# Side-chain edits in a minibinder against an XRE-family transcriptional regulator

We began with a three-helix minibinder of 67 residues that could not be placed with confidence on its target, a transcriptional regulator of the XRE family.

Target sequence: MNEIIDDINIRIRKLRSSEGLKQIEFGEKLGKTKHEIYNLESGRTKVKESDLKLIISLFKVNENWLRTGTGEMYNTEDRNSVKAEAFCAIDENEKLAKAVLEFSKLTDEQLESILKILEVFSKE

Starting binder: SMSPRERAAAQILLTLNALLREYDAAGSREEKRRVEARIEAFIRILKVAGGMAEERFERIVSLFRGQ

Predicted complex (target, then binder):
Amino acid sequence: MNEIIDDINIRIRKLRSSEGLKQIEFGEKLGKTKHEIYNLESGRTKVKESDLKLIISLFKVNENWLRTGTGEMYNTEDRNSVKAEAFCAIDENEKLAKAVLEFSKLTDEQLESILKILEVFSKE
Amino acid sequence: SMSPRERAAAQILLTLNALLREYDAAGSREEKRRVEARIEAFIRILKVAGGMAEERFERIVSLFRGQ
């Protein structure tokens, strides 16, 4: 299916970029060549159900996001997914990136004090 | 495991992102202004907790004004 409204190929590319993988590296994990990954990401090759299942399993991707574009790229239930969510937010919002950059210029003591306050706010 | 700096960055970013999503979802100008006030209040809490210079605080807050 090569219809413009089918963005799954673009979402696969976004996932690969989020993982920091080159096409050849991504292909190695999926049992595919670099050219096969290129064809999948460009929409030249149809994404098979077996490809989707493997991607979801290997990368812990939100199945609904991968299939339909709704929801977040990674499941938010997993504590390990917090880091992935933070990086995606930075990619999507320059204001957030600039704000975090300003906070990163603080000393370790200042950040530790901030973190203590944030840990209080994050508890139920 | 995340470093202290990574944990702080993630917590700050996720909180601000949630507030920005509330801003985008707000249906009225008044609701958007209330969310902007909450963003500034959050940044002010961080300024106090971290002993942040006024100049740095203003640079950060200015990123979110005029939403």
């Amino acid at each position: 299916m090569n219809e413009i409204i089918d963005d799954i190929n673009i979402r696969i590319r976004k996932l690969r970029s989020s993982e920091g993988l080159k096409q050849i590296e991504f292909g190695e994990k999926l049992g595919k060549t670099k050219h096969e990954i290129y064809n999948l990401e460009s929409g030249r090759t149809k994404v098979k159900e077996s490809d989707l299942k493997l991607i979801i399993s290997l990368f812990k991707v939100n199945e609904n996001w991968l299939r339909t574009g709704t929801g977040e790229m990674y499941n938010t239930e997993d504590r390990n997914s917090v880091k992935a969510e933070a990086f995606c937010a930075i990619d999507e919002n320059e204001k957030l990136a600039k704000a975090v950059l300003e906070f990163s210029k603080l000393t370790d003591e200042q950040l530790e004090s901030i973190l203590k306050i944030l840990e209080v706010f994050s508890k139920e | 495991s995340m470093s202290p700096r990574e944990r702080a960055a993630a917590q700050i970013l996720l909180t601000l992102n949630a507030l920005l999503r509330e801003y985008d979802a707000a249906g009225s100008r008044e609701e958007k202004r209330r969310v902007e006030a909450r963003i500034e209040a959050f940044i002010r809490i961080l300024k106090v907790a971290g002993g942040m210079a006024e100049e740095r605080f203003e640079r950060i807050v200015s990123l979110f004004r005029g939403q």

Every structure and binding outcome here came from computation, with nothing measured. Each variant was built on the best design so far, the incumbent, and compared with it.

## L46I

Replacing Leu46 in the binder's second helix with isoleucine was predicted to impair binding. The edit moved a branch closer to the backbone, but neither design had a reliable pose, so contacts could not explain the result.

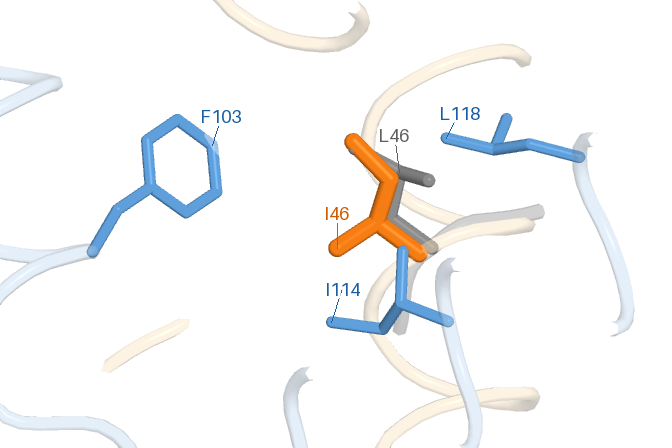
L46I, with the old side chain in gray, the new one in orange, and target Phe103, Ile114 and Leu118 in blue. The close-ups each come from a single predicted structure, whose polar contacts are dashed; the discussion ignores those that don't recur across predictions.

## A10V

Predicted affinity rose when Ala10, in the binder's first helix, became valine. The complex now had a credible arrangement, with Val10 resting against target Ala86. A little more hydrophobic bulk probably helped seat the helix, and this variant became the incumbent.

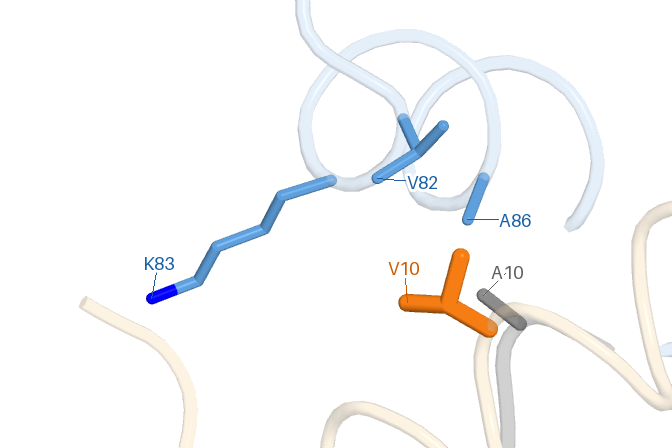
A10V beside target Val82, Lys83 and Ala86.

## R56K

In the binder's third helix, exchanging Arg56 for lysine was expected to hurt. Arginine had lain against target Glu102 and Lys105, forming a salt bridge with the former despite the like charge of the latter. Lysine kept the charge, yet the pose became uncertain, suggesting that arginine's reach or its broader hydrogen-bonding group mattered.

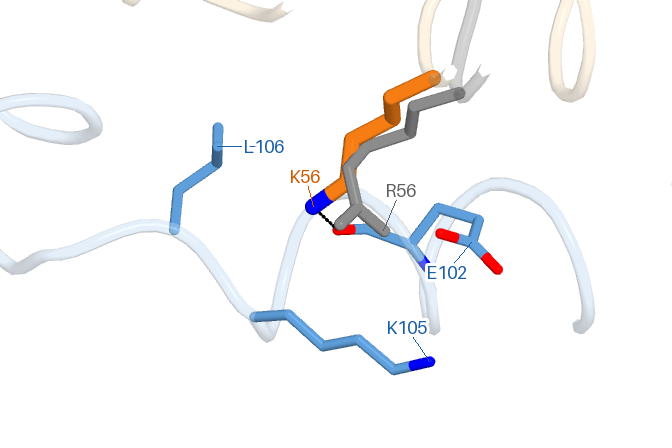
R56K with target Glu102, Lys105 and Leu106.

## L63D

Aspartate in place of Leu63, farther along that helix, was computed to be strongly unfavorable. Leucine had touched target Lys98 and Ala99, whereas the variant could not be reliably positioned. Aspartate holds its charge close to the backbone, which may have been costly in this incumbent.

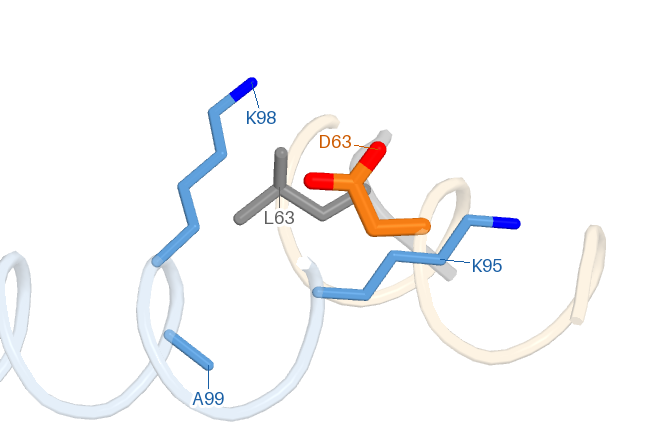
L63D near target Lys95, Lys98 and Ala99.

## L13A

Trimming Leu13 in the binder's first helix to alanine was predicted to improve binding greatly. Leucine had contacted target Ala86, Ala89, Ile90, Leu96 and Val100; alanine met only Ile90. Meanwhile, binder Val10 gained target Lys83, and binder Ala8 lost target Leu111.

Why would less contact help? Plausibly, leucine had wedged the helices apart, and a methyl group let them settle. We carried A10V+L13A forward.

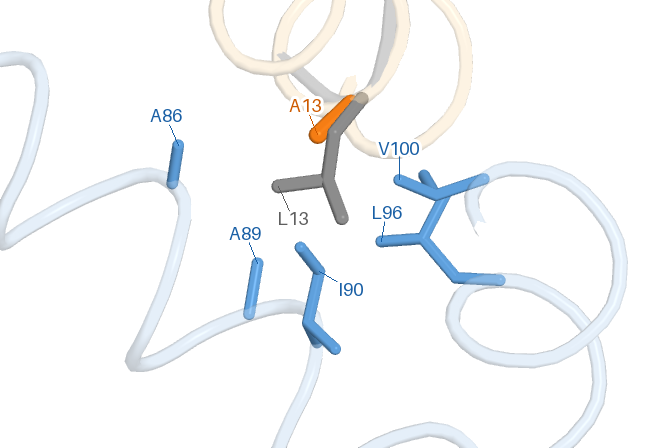
L13A among target Ala86, Ala89, Ile90, Leu96 and Val100.

## G50N

Predicted affinity fell sharply when Gly50, at the end of the binder's second helix, became asparagine. Its backbone hydrogen bond to target Gln110 survived, and it added packing against Gln110 and Ile114. The first helix gained contacts too.

However, binder Leu46 lost target Leu118, binder Ala49 lost target Ile114, and binder Gly51 lost its backbone hydrogen bond to Gln110. Glycine probably allowed a close fit that a side chain disturbed.

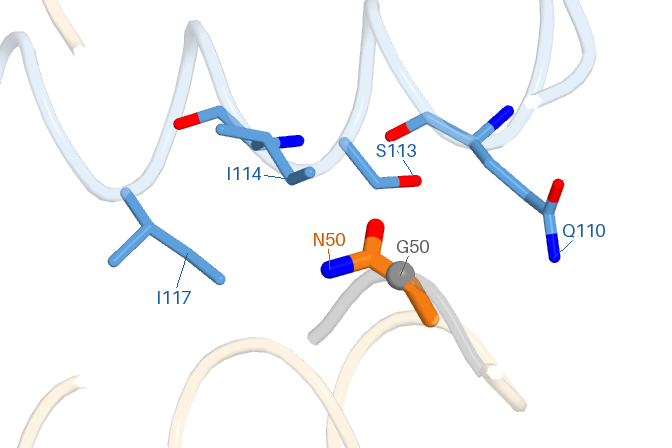
G50N facing target Gln110, Ser113, Ile114 and Ile117.

## L14A

Shortening Leu14 in the binder's first helix to alanine was computed to be unfavorable. Leucine had reached target Glu85 and Ala86, while alanine made no consistent contact. Unlike the bulk next door at position 13, this side chain apparently supplied useful packing.

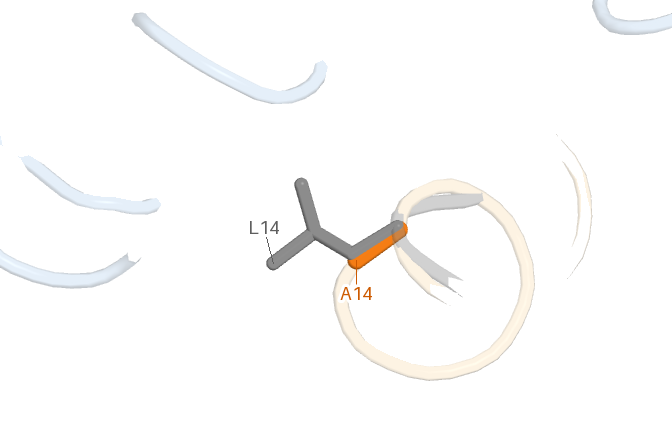
L14A, with the old binder overlaid on the new pose and no target residue near enough to draw.

## A49L

Enlarging Ala49 in the binder's second helix to leucine was expected to hurt considerably. Alanine had nestled against target Ile114 and Ile117; leucine retained only Ile117, although binder Ala8 regained target Leu111. The surface was hydrophobic, but seemingly left too little room for a larger group.

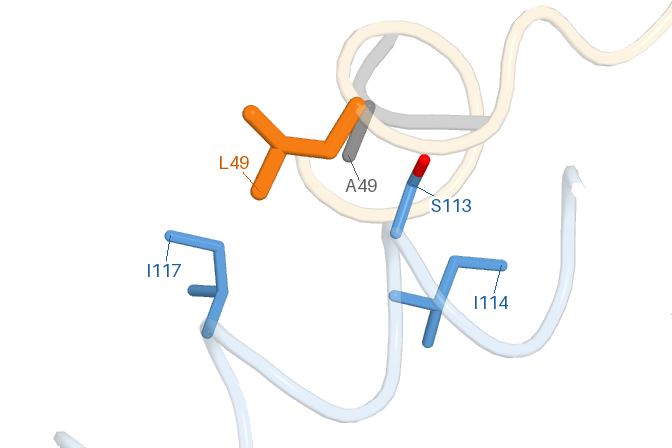
A49L against target Ser113, Ile114 and Ile117.

## A9L

The same substitution at Ala9, in the binder's first helix, was predicted to improve binding. Alanine had only grazed target Val100. Leucine extended to target Phe103, Ser104 and Leu111, and binder Ala8 also picked up Leu111. Here there seemed to be a largely hydrophobic space to fill. The incumbent became A9L+A10V+L13A.

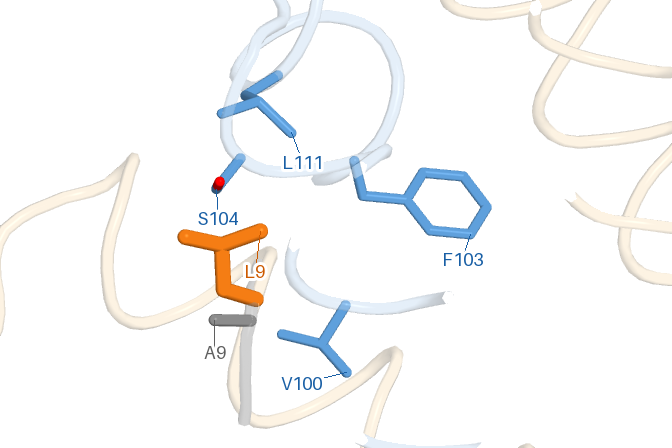
A9L with target Val100, Phe103, Ser104 and Leu111.

## I60R

Putting arginine in place of Ile60, in the binder's third helix, made predicted affinity fall steeply. Isoleucine had leaned on target Glu102 and Phe103, but arginine found no stable partner. Binder Arg56 also lost its salt bridge to Glu102, and binder Gly51 its hydrogen bond to target Gln110. A long, charged chain apparently could not replace compact nonpolar packing, even near an acidic residue.

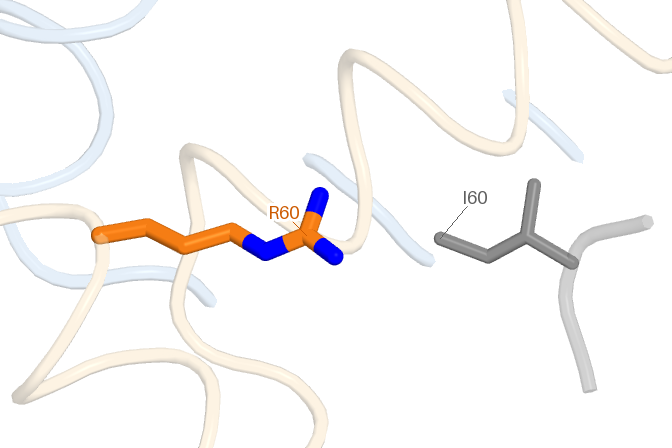
I60R, with the old binder superimposed on the new pose and no target residue within drawing distance.

## L14F

Phenylalanine at binder position 14 was predicted to impair binding. The ring kept leucine's contact with target Glu85 but traded target Ala86 for Val82. Binder Val10 also lost Ala86, and the salt bridge from binder Glu6 to target Lys83 disappeared. With both alanine and phenylalanine faring worse, leucine looked like the best fit in size and shape.

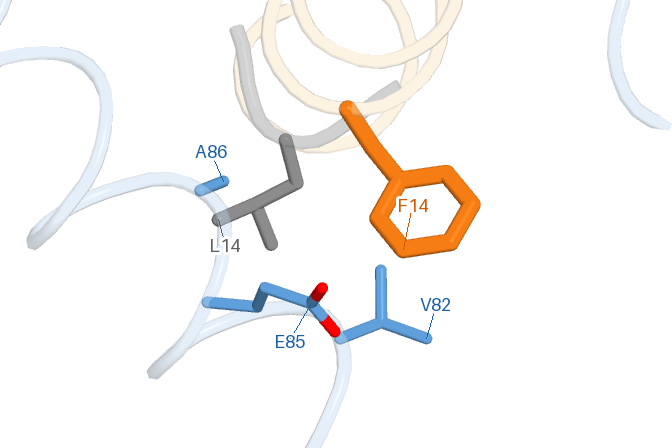
L14F beside target Val82, Glu85 and Ala86.

## R7M

Changing Arg7 in the binder's first helix to methionine left predicted affinity essentially unchanged. Both side chains touched target Leu115, so the contact probably depended on arginine's hydrocarbon stem more than its charge. The incumbent kept arginine.

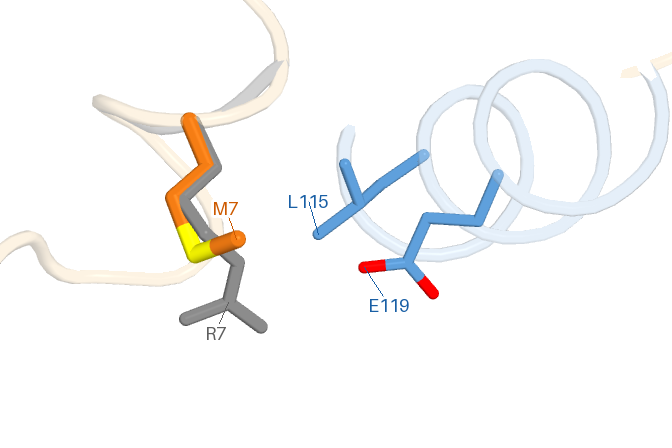
R7M near target Leu115 and Glu119.

## L46K

Lysine in place of binder Leu46 was computed to be highly unfavorable. In the incumbent, leucine sat among target Phe103, Ile114 and Leu118; with lysine, no dependable pose emerged. Burying a charge in that hydrophobic patch was the likely penalty here, while the earlier isoleucine result suggested that shape counted too.

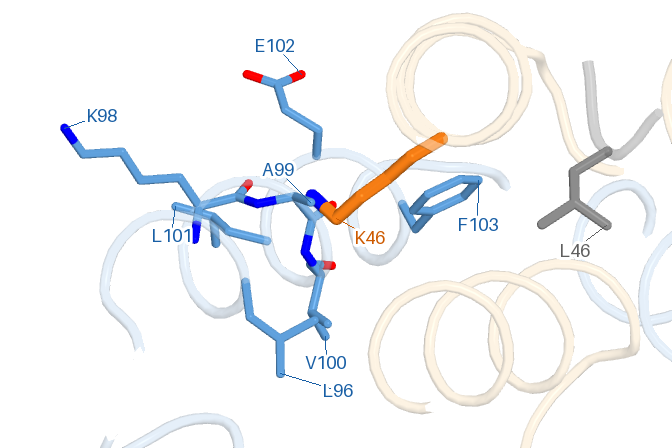
L46K laid onto the earlier design's pose, with target residues including Leu96, Ala99, Val100 and Phe103.

## L63P

Proline at binder position 63 was expected to make little difference. It kept leucine's contact with target Lys98, gave up target Ala99, and met target Lys95 through packing and a backbone hydrogen bond. Binder Ile60 picked up Ala99. Proline usually disrupts helices, but these new contacts and the nearby chain end may have limited the cost. Leucine stayed.

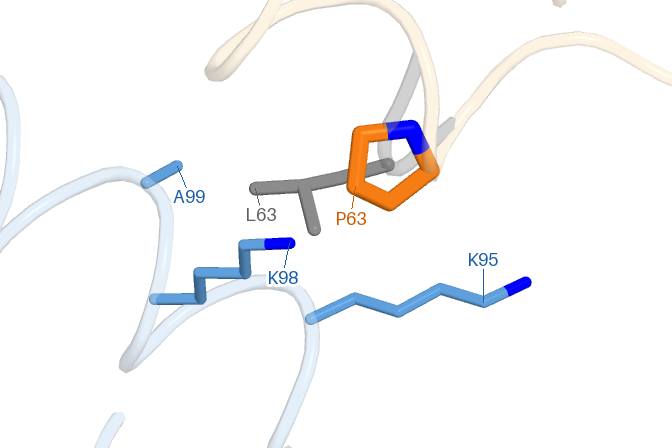
L63P alongside target Lys95, Lys98 and Ala99.

## I60N

Swapping binder Ile60 for asparagine was predicted to impair binding severely. Asparagine still touched target Glu102 and Phe103, but binder Gly51 lost its hydrogen bond to target Gln110, and binder Arg56 moved away from target Lys105. Together with I60R, this suggested that the position needed nonpolar packing to keep the surrounding interface aligned.

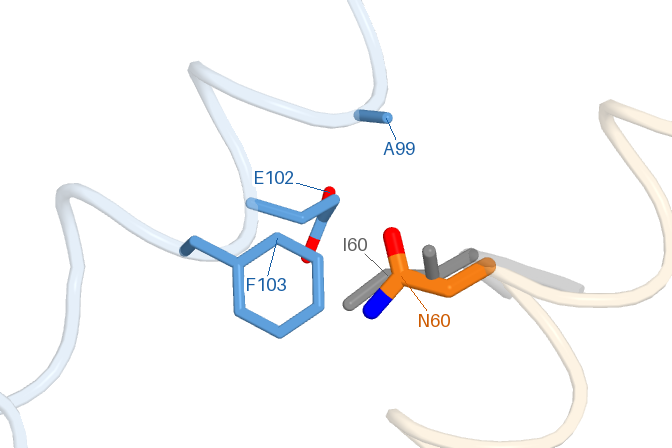
I60N facing target Ala99, Glu102 and Phe103.

## L63E

Glutamate in place of binder Leu63 was computed to be roughly neutral, and the incumbent stood. It rested against target Lys98, while binder Ile60 again took over target Ala99. Negative charge alone therefore could not explain the aspartate result. Glutamate's extra length may have helped, but aspartate had been tried in an earlier incumbent, which clouded the comparison.

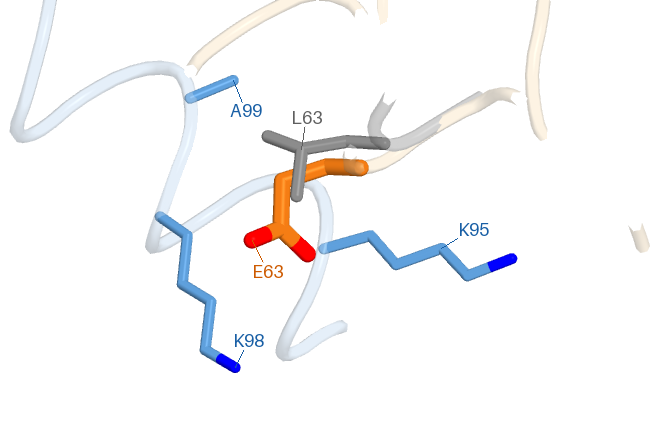
L63E with target Lys95, Lys98 and Ala99.

## I12L

Predicted affinity held about level when Ile12, in the binder's first helix, became leucine. Either isomer contacted target Phe103, suggesting that branching mattered little here. Isoleucine was retained.

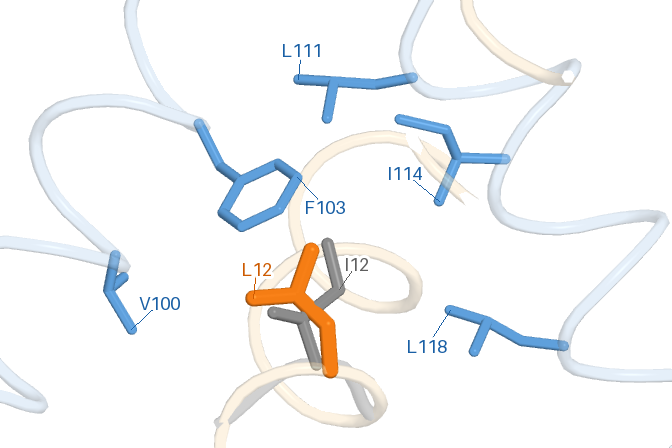
I12L among target Val100, Phe103, Leu111, Ile114 and Leu118.

## A9L+A10V+L13A

The best design overall carried A9L+A10V+L13A. It had a confidently modelled interface, and its predicted affinity was far above that of the start.

Final binder: SMSPRERALVQIALTLNALLREYDAAGSREEKRRVEARIEAFIRILKVAGGMAEERFERIVSLFRGQ

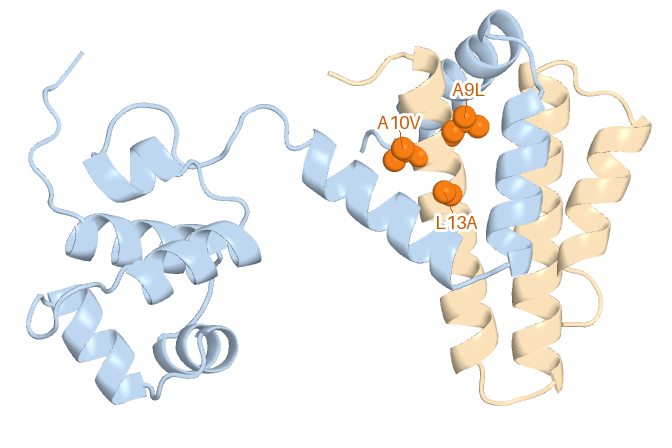
The whole final complex, with the target in pale blue, the binder in pale orange, and the side chains of A9L+A10V+L13A as orange spheres.

So what did this target want from a binder? The predictions favored hydrophobic side chains sized to each site. Binder Leu9, Leu46 and Ile60 gathered around target Phe103, joined by isoleucine or leucine at position 12. Binder Val10 and Leu14 covered the area around target Ala86. Where the fit appeared tight, small binder residues were preferred: alanine at 13 and 49, and glycine at 50.

Around that core, the favored model had salt bridges from binder Arg56 and Arg59 to target Glu102, from binder Glu6 to target Lys83, and from binder Arg5 to target Asp108. Of these, only Arg56 was varied. The backbones of binder Gly50 and Gly51 hydrogen-bonded to target Gln110.

Binder position 7 accepted methionine, and 63 accepted proline or glutamate, though aspartate there fared badly in an earlier design. The predictions argued against lysine or isoleucine at 46, polar or charged residues at 60, lysine at 56, shrinking or enlarging Leu14, and extra bulk at 13, 49 or 50.